# Substitutions in a nanobody against a PilZ domain-containing protein

The target was a PilZ domain-containing protein from Candidatus Omnitrophota.

Target sequence: MSQKVERRKYPRIRDENISIKLSGDGFDTITQSLDVSASGIYCKVDRPIPVMSRVQLVLSLPGKPNASHPITMNIDGVVVREHPVKKDGRVQYYDVAIFFNMLMPKERKSLIQYINSRVE

Starting nanobody, numbered sequentially along the chain: QVQLQESGGGLVQPGGSLRLSCAASGSISRDNVMGWYRQVPGKERELVATILGNGFTSFADSARGRFTISRGNAKNTVYLQMNNLKPEDTAVYYCWSADFSRGIYETWGQGTQVTVSS

Computed backbone of the complex, before any changes:
């Protein structure tokens, strides 16, 4: 399945291979990506994080199979969407979308290169 | 699908001002982030300013204190007011939107040239 880039310069991909250390006021957790683009990331969290919360992300992008180190980046983020996922009336987890605030050009380039390596 | 159209670019002397406008066609969700990037030929696009659905704004260090970003009453227009312009602000300015309502979808305008020269 290919995603066309004709109307979007940097496509969104469904990718669960990015490890995320997510930190905020009074919490620190580790999760995996669900969707990723050069503008932001979706992930699951086990606690509510209100929309407009400032968060810190440490992303670990997996390298090529013969690379010795993943690419790590520190990103200031803003939660732009939070959706509780319920089963039998009880919240199981939250889907959160995080906008990468003021992403540095080098970091944006690295994300785009990673995303392009996964689009086929 | 949303389309973005910039206007308001042009030639201006150092210290001058310009107001860029971005008109969005189609519906803008509450989960959209809108903003402006700029690009100097041969360099990567860089973020200049953003505005979230609730009106929260952020600026690159190079723009802080000189630029402001706002939305029009109908929410389909975003403005970038650029004051005290410097030659380093010369670039193509792109309106941009990221829709987080169903995944993450970016939309880009065609760009408008800003040239700051005496």
């Amino acid at each position: 399945m290919s995603q066309k880039v004709e109307r979007r310069k940097y496509p969104r991909i469904r990718d669960e291979n990015i490890s995320i250390k997510l930190s905020g006021d009074g919490f620190d957790t580790i999760t995996q990506s669900l969707d990723v683009s050069a503008s932001g990331i979706y992930c699951k969290v086990d606690r509510p994080i209100p929309v407009m919360s400032r968060v810190q992300l440490v992303l670990s992008l997996p390298g090529k199979p013969n690379a010795s180190h993943p690419i790590t980046m520190n990103i200031d983020g803003v939660v732009v969407r939070e959706h509780p996922v319920k089963k039998d009336g009880r919240v199981q987890y939250y889907d959160v979308a995080i906008f990468f605030n003021m992403l540095m050009p080098k970091e944006r380039k690295s994300l785009i290169q990673y995303i392009n390596s996964r689009v086929e | 699908q949303v389309q973005l159209q910039e206007s308001g670019g042009g030639l201006v002397q150092p210290g001058g001002s310009l107001r860029l406008s971005c008109a969005a066609s189609g519906s803008i969700s509450r989960d959209n982030v809108m903003g402006w990037y700029r690009q100097v030929p041969g360099k990567e696009r860089e973020l200049v300013a953003t505005i979230l659905g609730n009106g929260f704004t952020s600026f690159a260090d190079s723009a802080r204190g000189r630029f402001t970003i706002s939305r029009g009453n109908a929410k389909n227009t975003v403005y970038l007011q650029m004051n005290n312009l410097k030659p380093e602000d010369t670039a193509v300015y792109y309106c941009w939107s990221a829709d987080f309502s169903r995944g993450i979808y970016e939309t880009w305008g065609q760009g408008t040239q800003v040239t700051v020269s005496s």

All structures and binding effects described here were predicted by computation, not measured.

## Alanine 98 to tyrosine, phenylalanine 100 to leucine, tyrosine 105 to arginine

In the binder's CDR3 loop, Ala98 grazed target Ser39, and Tyr105 contacted target Arg8 and Arg12. Phe100 lay against the target's Gly40, Val80, Ala97, Ile98 and Phe99. The triple mutant was predicted to perform far worse than the starting design and was dropped. It could not be placed reliably on the target. Crowding, lost aromatic packing or charge repulsion could each have contributed.

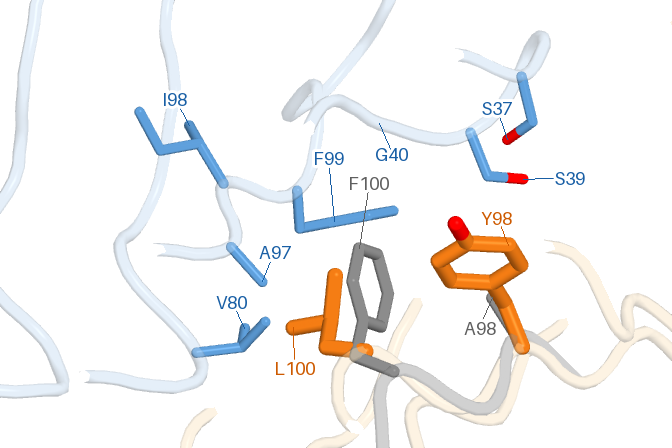
Phenylalanine 100 to leucine and alanine 98 to tyrosine, overlaid on the earlier pose near target Ser39 and Phe99, with old side chains gray, new ones orange and target residues blue. Only one of the repeated predictions is pictured each time, with dashes for its possible hydrogen bonds; a bond that most other predictions lack is treated as absent in the text.

## Serine 58 to aspartate

Ser58, in CDR2, hydrogen-bonded to target Asn101 and rested against target Met102. Computationally, the binder carrying aspartate bound far more favorably than the starting design and became the best design so far. Asp58 made the same contacts, so these did not explain the gain, though its negative charge may have suited nearby target Arg54.

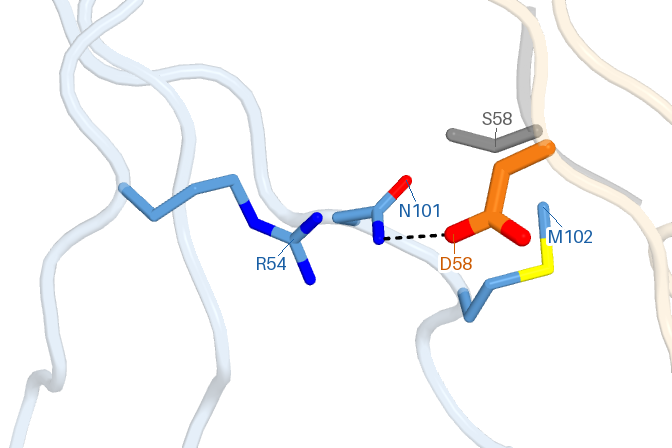
Serine 58 to aspartate, with target Arg54, Asn101 and Met102.

## Aspartate 31 to serine, leucine 52 to phenylalanine, alanine 98 to valine

Asp31, in CDR1, formed a salt bridge with target Arg81. Binder Leu52 covered the target's Met52, Val78 and Phe99, while binder Ala98 scarcely reached target Ser39. With these substitutions engineered in, the target was predicted to find the binder a tighter partner, and all three were kept.

Ser31 gave up the salt bridge, but Phe52 extended to target Val80, and Val98 settled against target Ser39 and Phe99. Binder Asp58 also paired with target Arg54. Fuller hydrophobic packing plausibly helped, although no single substitution could be credited.

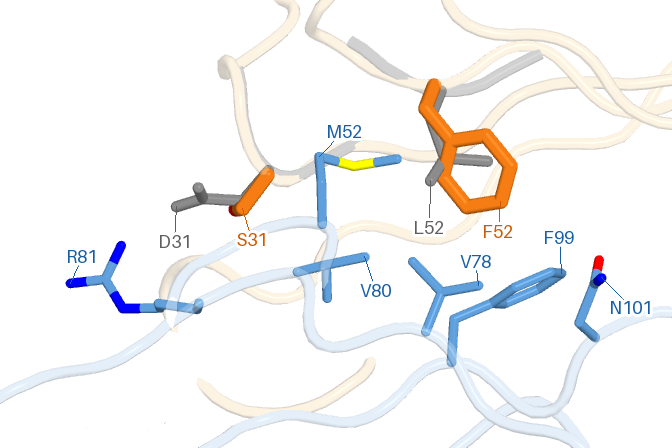
Leucine 52 to phenylalanine and aspartate 31 to serine, with target Met52, Val78, Val80, Arg81 and Phe99.

## Valine 33 to tyrosine, phenylalanine 52 to isoleucine

Binder Val33 and Phe52 both touched the hydrophobic patch around target Phe99. Replacing them made for a far worse predicted binder, which was discarded. No dependable complex emerged. Tyrosine may have been too large for valine's space, or branched isoleucine a poor substitute for a flat ring.

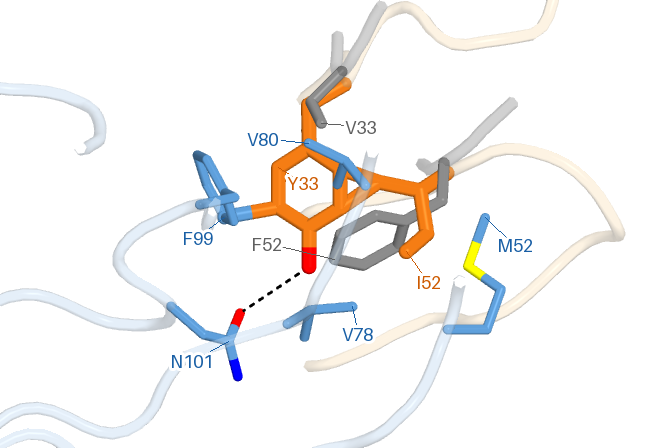
Phenylalanine 52 to isoleucine and valine 33 to tyrosine, with target Met52, Val78 and Phe99.

## Aspartate 58 to glycine, phenylalanine 59 to glycine, tyrosine 105 to methionine

Binder Asp58 engaged target Arg54, Asn101 and Met102, and its neighbor Phe59 brushed that methionine. Binder Tyr105 hydrogen-bonded to target Arg12. Once the substitutions were in the sequence, predicted affinity was lower, and none was kept.

All three new residues made only marginal contact, and binder Leu47 lost its packing against target Met102. The missing polar interactions probably mattered, and adjacent glycines may have loosened the backbone.

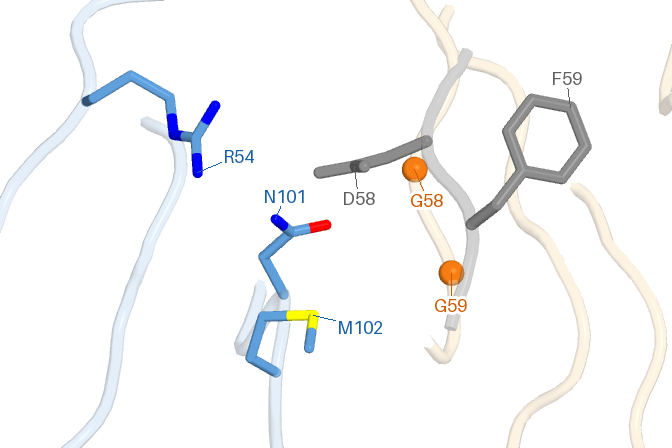
Aspartate 58 and phenylalanine 59 to glycine, with target Arg54, Asn101 and Met102.

## Glycine 53 to serine, glutamate 106 to aspartate

Binder Gly53 had no lasting contact, whereas Glu106 touched target Tyr10, hydrogen-bonded to target Ser39 and formed a salt bridge with target Arg108. This mutant was computed to bind more tightly than the best design so far and replaced it.

Ser53 only grazed target Met52, and Asp106 retained just hydrogen bonding to Ser39. Elsewhere, binder Thr50 gained packing and Phe56 lost it. These contacts did not account for the improvement.

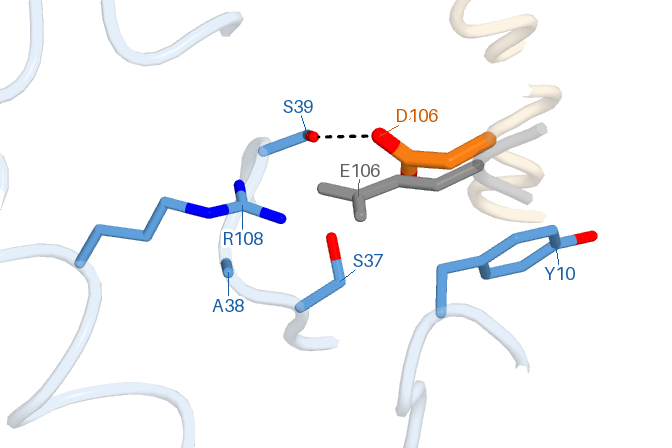
Glutamate 106 to aspartate, with target Tyr10, Ser39 and Arg108.

## Phenylalanine 52 to histidine, serine 53 to arginine, tyrosine 105 to leucine

Binder Phe52 occupied the hydrophobic patch, with Ser53 at its edge, and Tyr105 hydrogen-bonded to target Arg12. The mutant performed far worse in the calculations than the best design so far and was set aside. Its position on the target was uncertain. Possible causes included a polar ring on a nonpolar surface, added positive charge and leucine's lack of a hydrogen-bonding side chain.

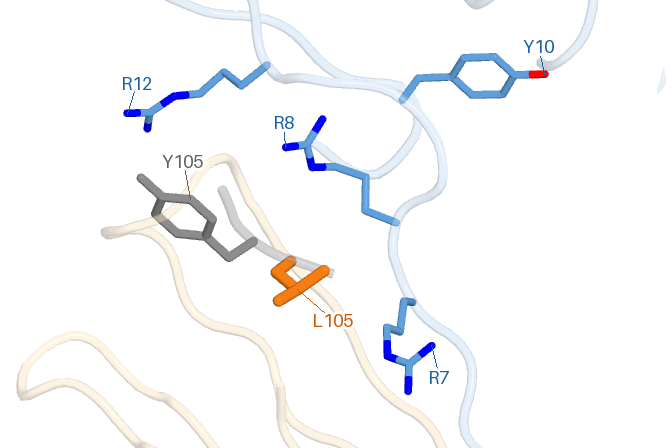
Tyrosine 105 to leucine, with target Arg8, Tyr10 and Arg12.

## Phenylalanine 56 to serine, tyrosine 105 to glutamate

Binder Phe56 no longer touched the target consistently, while Tyr105 still bonded to target Arg12. Computationally, the binder carrying both substitutions bound favorably compared with the best design so far, and both were carried forward.

Glu105 formed a salt bridge with Arg12, and Ser56 skimmed target Arg54. In the binder's framework, Tyr37 gained contact with target Tyr10, and Arg45 with target Arg8. Charge pairing was a likely contributor, though it was not tested alone.

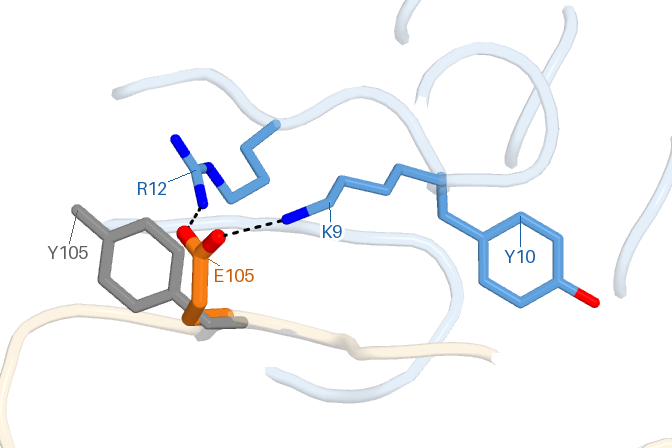
Tyrosine 105 to glutamate, with target Lys9, Tyr10 and Arg12.

## Isoleucine 104 to asparagine

Ile104, in CDR3, nestled against the target's strand residues Asp35, Val36, Ser37, Gly40, Ile41 and Tyr42. With asparagine engineered in, the target was expected to find the binder a looser partner, so isoleucine stayed. Asn104 leaned only on target Arg12, and the recently gained framework contacts disappeared. A polar amide apparently could not replace isoleucine's packing.

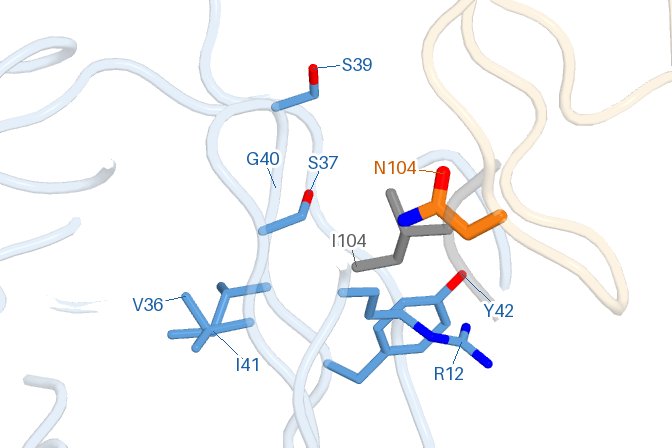
Isoleucine 104 to asparagine, with target Arg12, Val36, Ile41 and Tyr42.

## Phenylalanine 52 to tryptophan, asparagine 54 to serine

Binder Phe52 contacted target Met52, Val78 and Phe99, and binder Asn54 shared the methionine. The substitutions made for a worse binder in the predictions and were not retained.

Both new residues preserved those contacts, and Trp52 also reached target Asn101. However, binder Tyr37 lost its hydrogen bond to target Arg108, and binder Arg45 let go of target Arg8. The larger ring may have shifted the nanobody's seating.

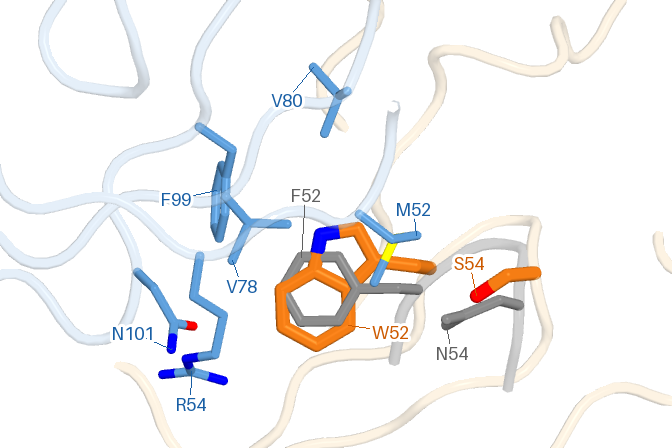
Phenylalanine 52 to tryptophan and asparagine 54 to serine, with target Met52, Val78, Phe99 and Asn101.

## Serine 31 to aspartate, phenylalanine 52 to leucine, aspartate 58 to serine

Binder Ser31 lightly touched target Val80 and Arg81. In CDR2, Phe52 covered the hydrophobic patch and Asp58 paired with target Arg54. Once the starting residues were back, modelled affinity was lower, and the mutant was dropped.

Asp31 recovered its salt bridge with Arg81 and Leu52 reached the same partners as phenylalanine, but Ser58 could not pair with Arg54. The result agreed with aspartate's earlier advantage at 58.

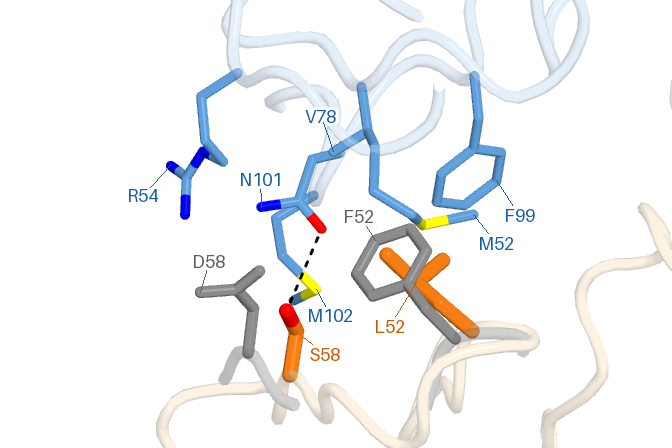
Phenylalanine 52 to leucine and aspartate 58 to serine, with target Met52, Arg54, Phe99 and Asn101.

## Serine 31 to aspartate, serine 56 to phenylalanine

Both binder serines made glancing contacts, Ser31 with target Val80 and Arg81, and Ser56 with target Arg54. This mutant was predicted to bind less tightly than the best design so far, which stood.

Asp31 again paired with Arg81 and Phe56 grazed target Met52, while framework contacts with target Arg8 and Tyr10 were lost. At least one serine therefore seemed preferable, despite touching so little.

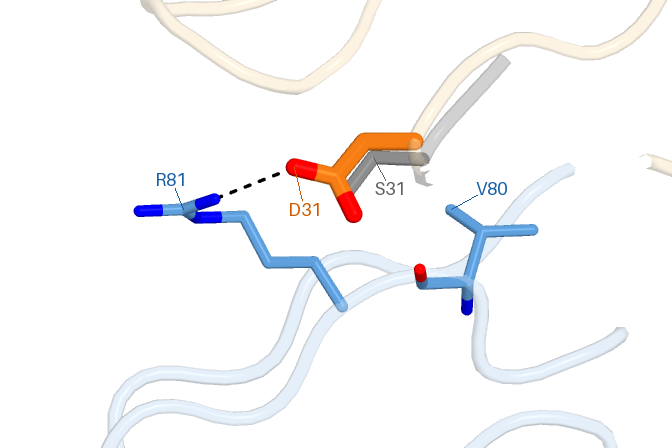
Serine 31 to aspartate, with target Val80 and Arg81.

## Arginine 30 to serine, asparagine 32 to threonine, aspartate 58 to methionine

In CDR1, Arg30 brushed target Val80 and Asn32 had no stable partner. Binder Asp58 made polar bonds to target Arg54 and Asn101. The mutant was computed to perform worse than the best design so far and was not adopted.

Contacts at 30 and 32 were unchanged. Met58 lay against target Arg54, Val78 and Asn101 without the salt bridge or hydrogen bond, suggesting that packing could not replace the carboxylate.

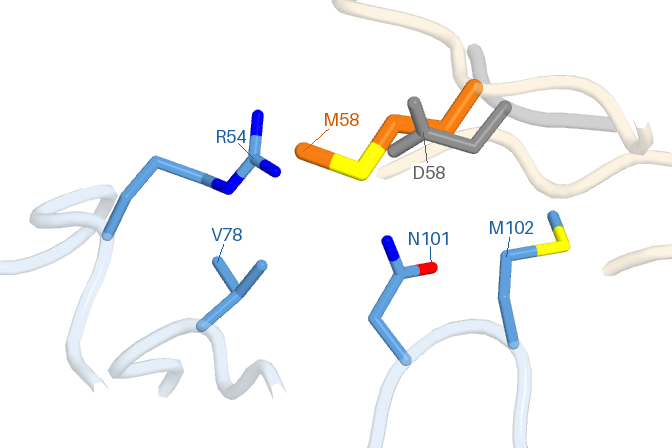
Aspartate 58 to methionine, with target Arg54, Val78 and Asn101.

## Serine 31 to aspartate, serine 56 to glycine, aspartate 106 to glutamate

Binder Ser31 and Ser56 touched the target only lightly. Asp106 by now rested against target Lys9 and made backbone-mediated hydrogen bonds with it and target Tyr10. Computationally, the mutant bound unfavorably compared with the best design so far and was discarded.

Asp31 regained target Arg81, Gly56 made no lasting contact, and Glu106 returned to target Ser39 and Arg108. Binder Tyr37 lost its own hydrogen bond to Arg108, so the longer glutamate may have competed with the framework.

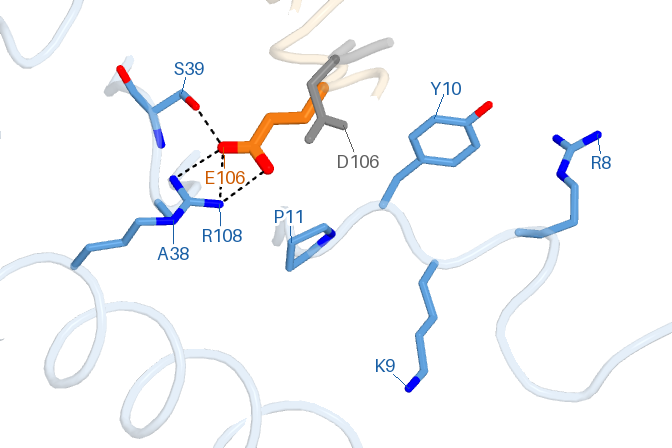
Aspartate 106 to glutamate, with target Lys9, Tyr10, Ser39 and Arg108.

## Isoleucine 104 to leucine

Besides fitting against the target's strands, binder Ile104 hydrogen-bonded through its backbone to target Arg12. With leucine engineered in, the target was predicted to find the binder a far looser partner, and isoleucine was retained.

Leu104 reached the same strand residues, but its backbone bonded to target Ser37 instead, and framework contacts with target Arg8 and Tyr10 lapsed. Different branching may have displaced the loop, though the contacts hardly explained so large a loss.

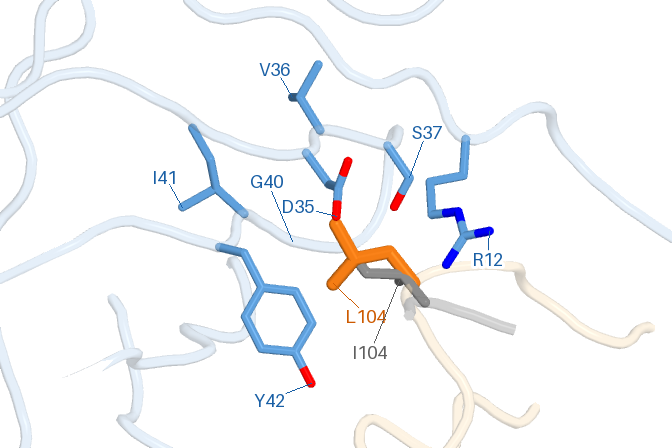
Isoleucine 104 to leucine, with target Arg12, Ser37, Ile41 and Tyr42.

## Aspartate 106 to methionine

Binder Asp106 engaged target Lys9 and Tyr10. Once methionine was in the sequence, computed affinity was lower, so aspartate remained. Met106 merely skimmed target Tyr10 and Ser39, and framework contacts thinned. A short polar side chain seemed to hold this segment against the target better.

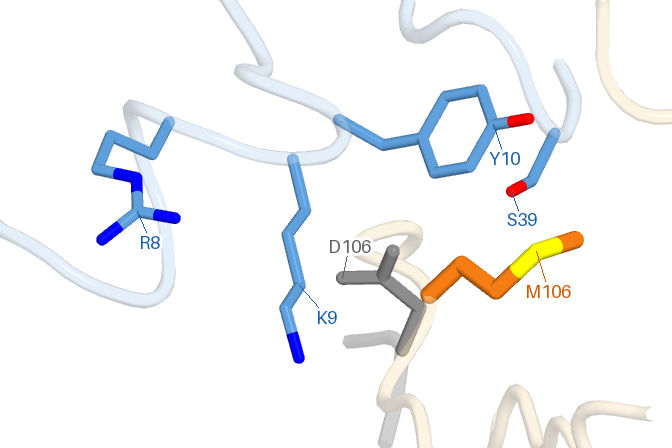
Aspartate 106 to methionine, with target Lys9, Tyr10 and Ser39.

## The resulting design and the target's preferences

The best design overall emerged from phenylalanine 56 to serine with tyrosine 105 to glutamate. It also carried Ser31, Phe52, Ser53, Asp58, Val98 and Asp106, and was predicted to bind far better than the starting nanobody, with a confidently modelled interface.

Final sequence: QVQLQESGGGLVQPGGSLRLSCAASGSISRSNVMGWYRQVPGKERELVATIFSNGSTDFADSARGRFTISRGNAKNTVYLQMNNLKPEDTAVYYCWSVDFSRGIEDTWGQGTQVTVSS

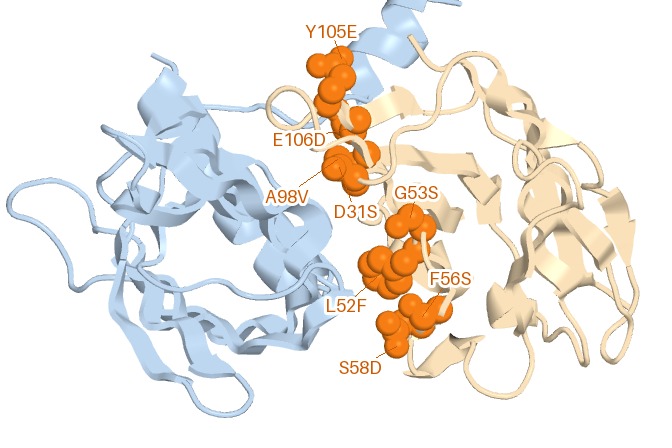
The final complex, with the target pale blue, the binder pale orange and side chains that differ from the start as orange spheres.

The predictions favored a closely fitted hydrophobic center. Binder Val33, Phe52, Trp96, Val98 and Phe100 gathered around target Phe99, while binder Ile104 fitted the strands between target Asp35 and Tyr42.

Around that center, they favored acidic binder residues facing basic target residues: Asp58 at Arg54, Glu105 at Arg12 and the short Asp106 beside Lys9. Small serines sufficed at binder positions 31 and 56, and framework Tyr37, Arg45 and Trp108 held the target's Arg8 to Tyr10 segment. Only the preferences at 58, 104 and 106 were supported by single substitutions.

The predictions argued against leucine or asparagine at 104, methionine at 106 and removal of the carboxylate at 58. Less certainly, they disfavored tyrosine at 33 or 98, replacement of Phe52 or Phe100, and added arginines. Regaining a salt bridge to target Arg81 or Arg108 never offset the accompanying losses, so the predictions favored preserving the overall fit over adding an isolated charge pair.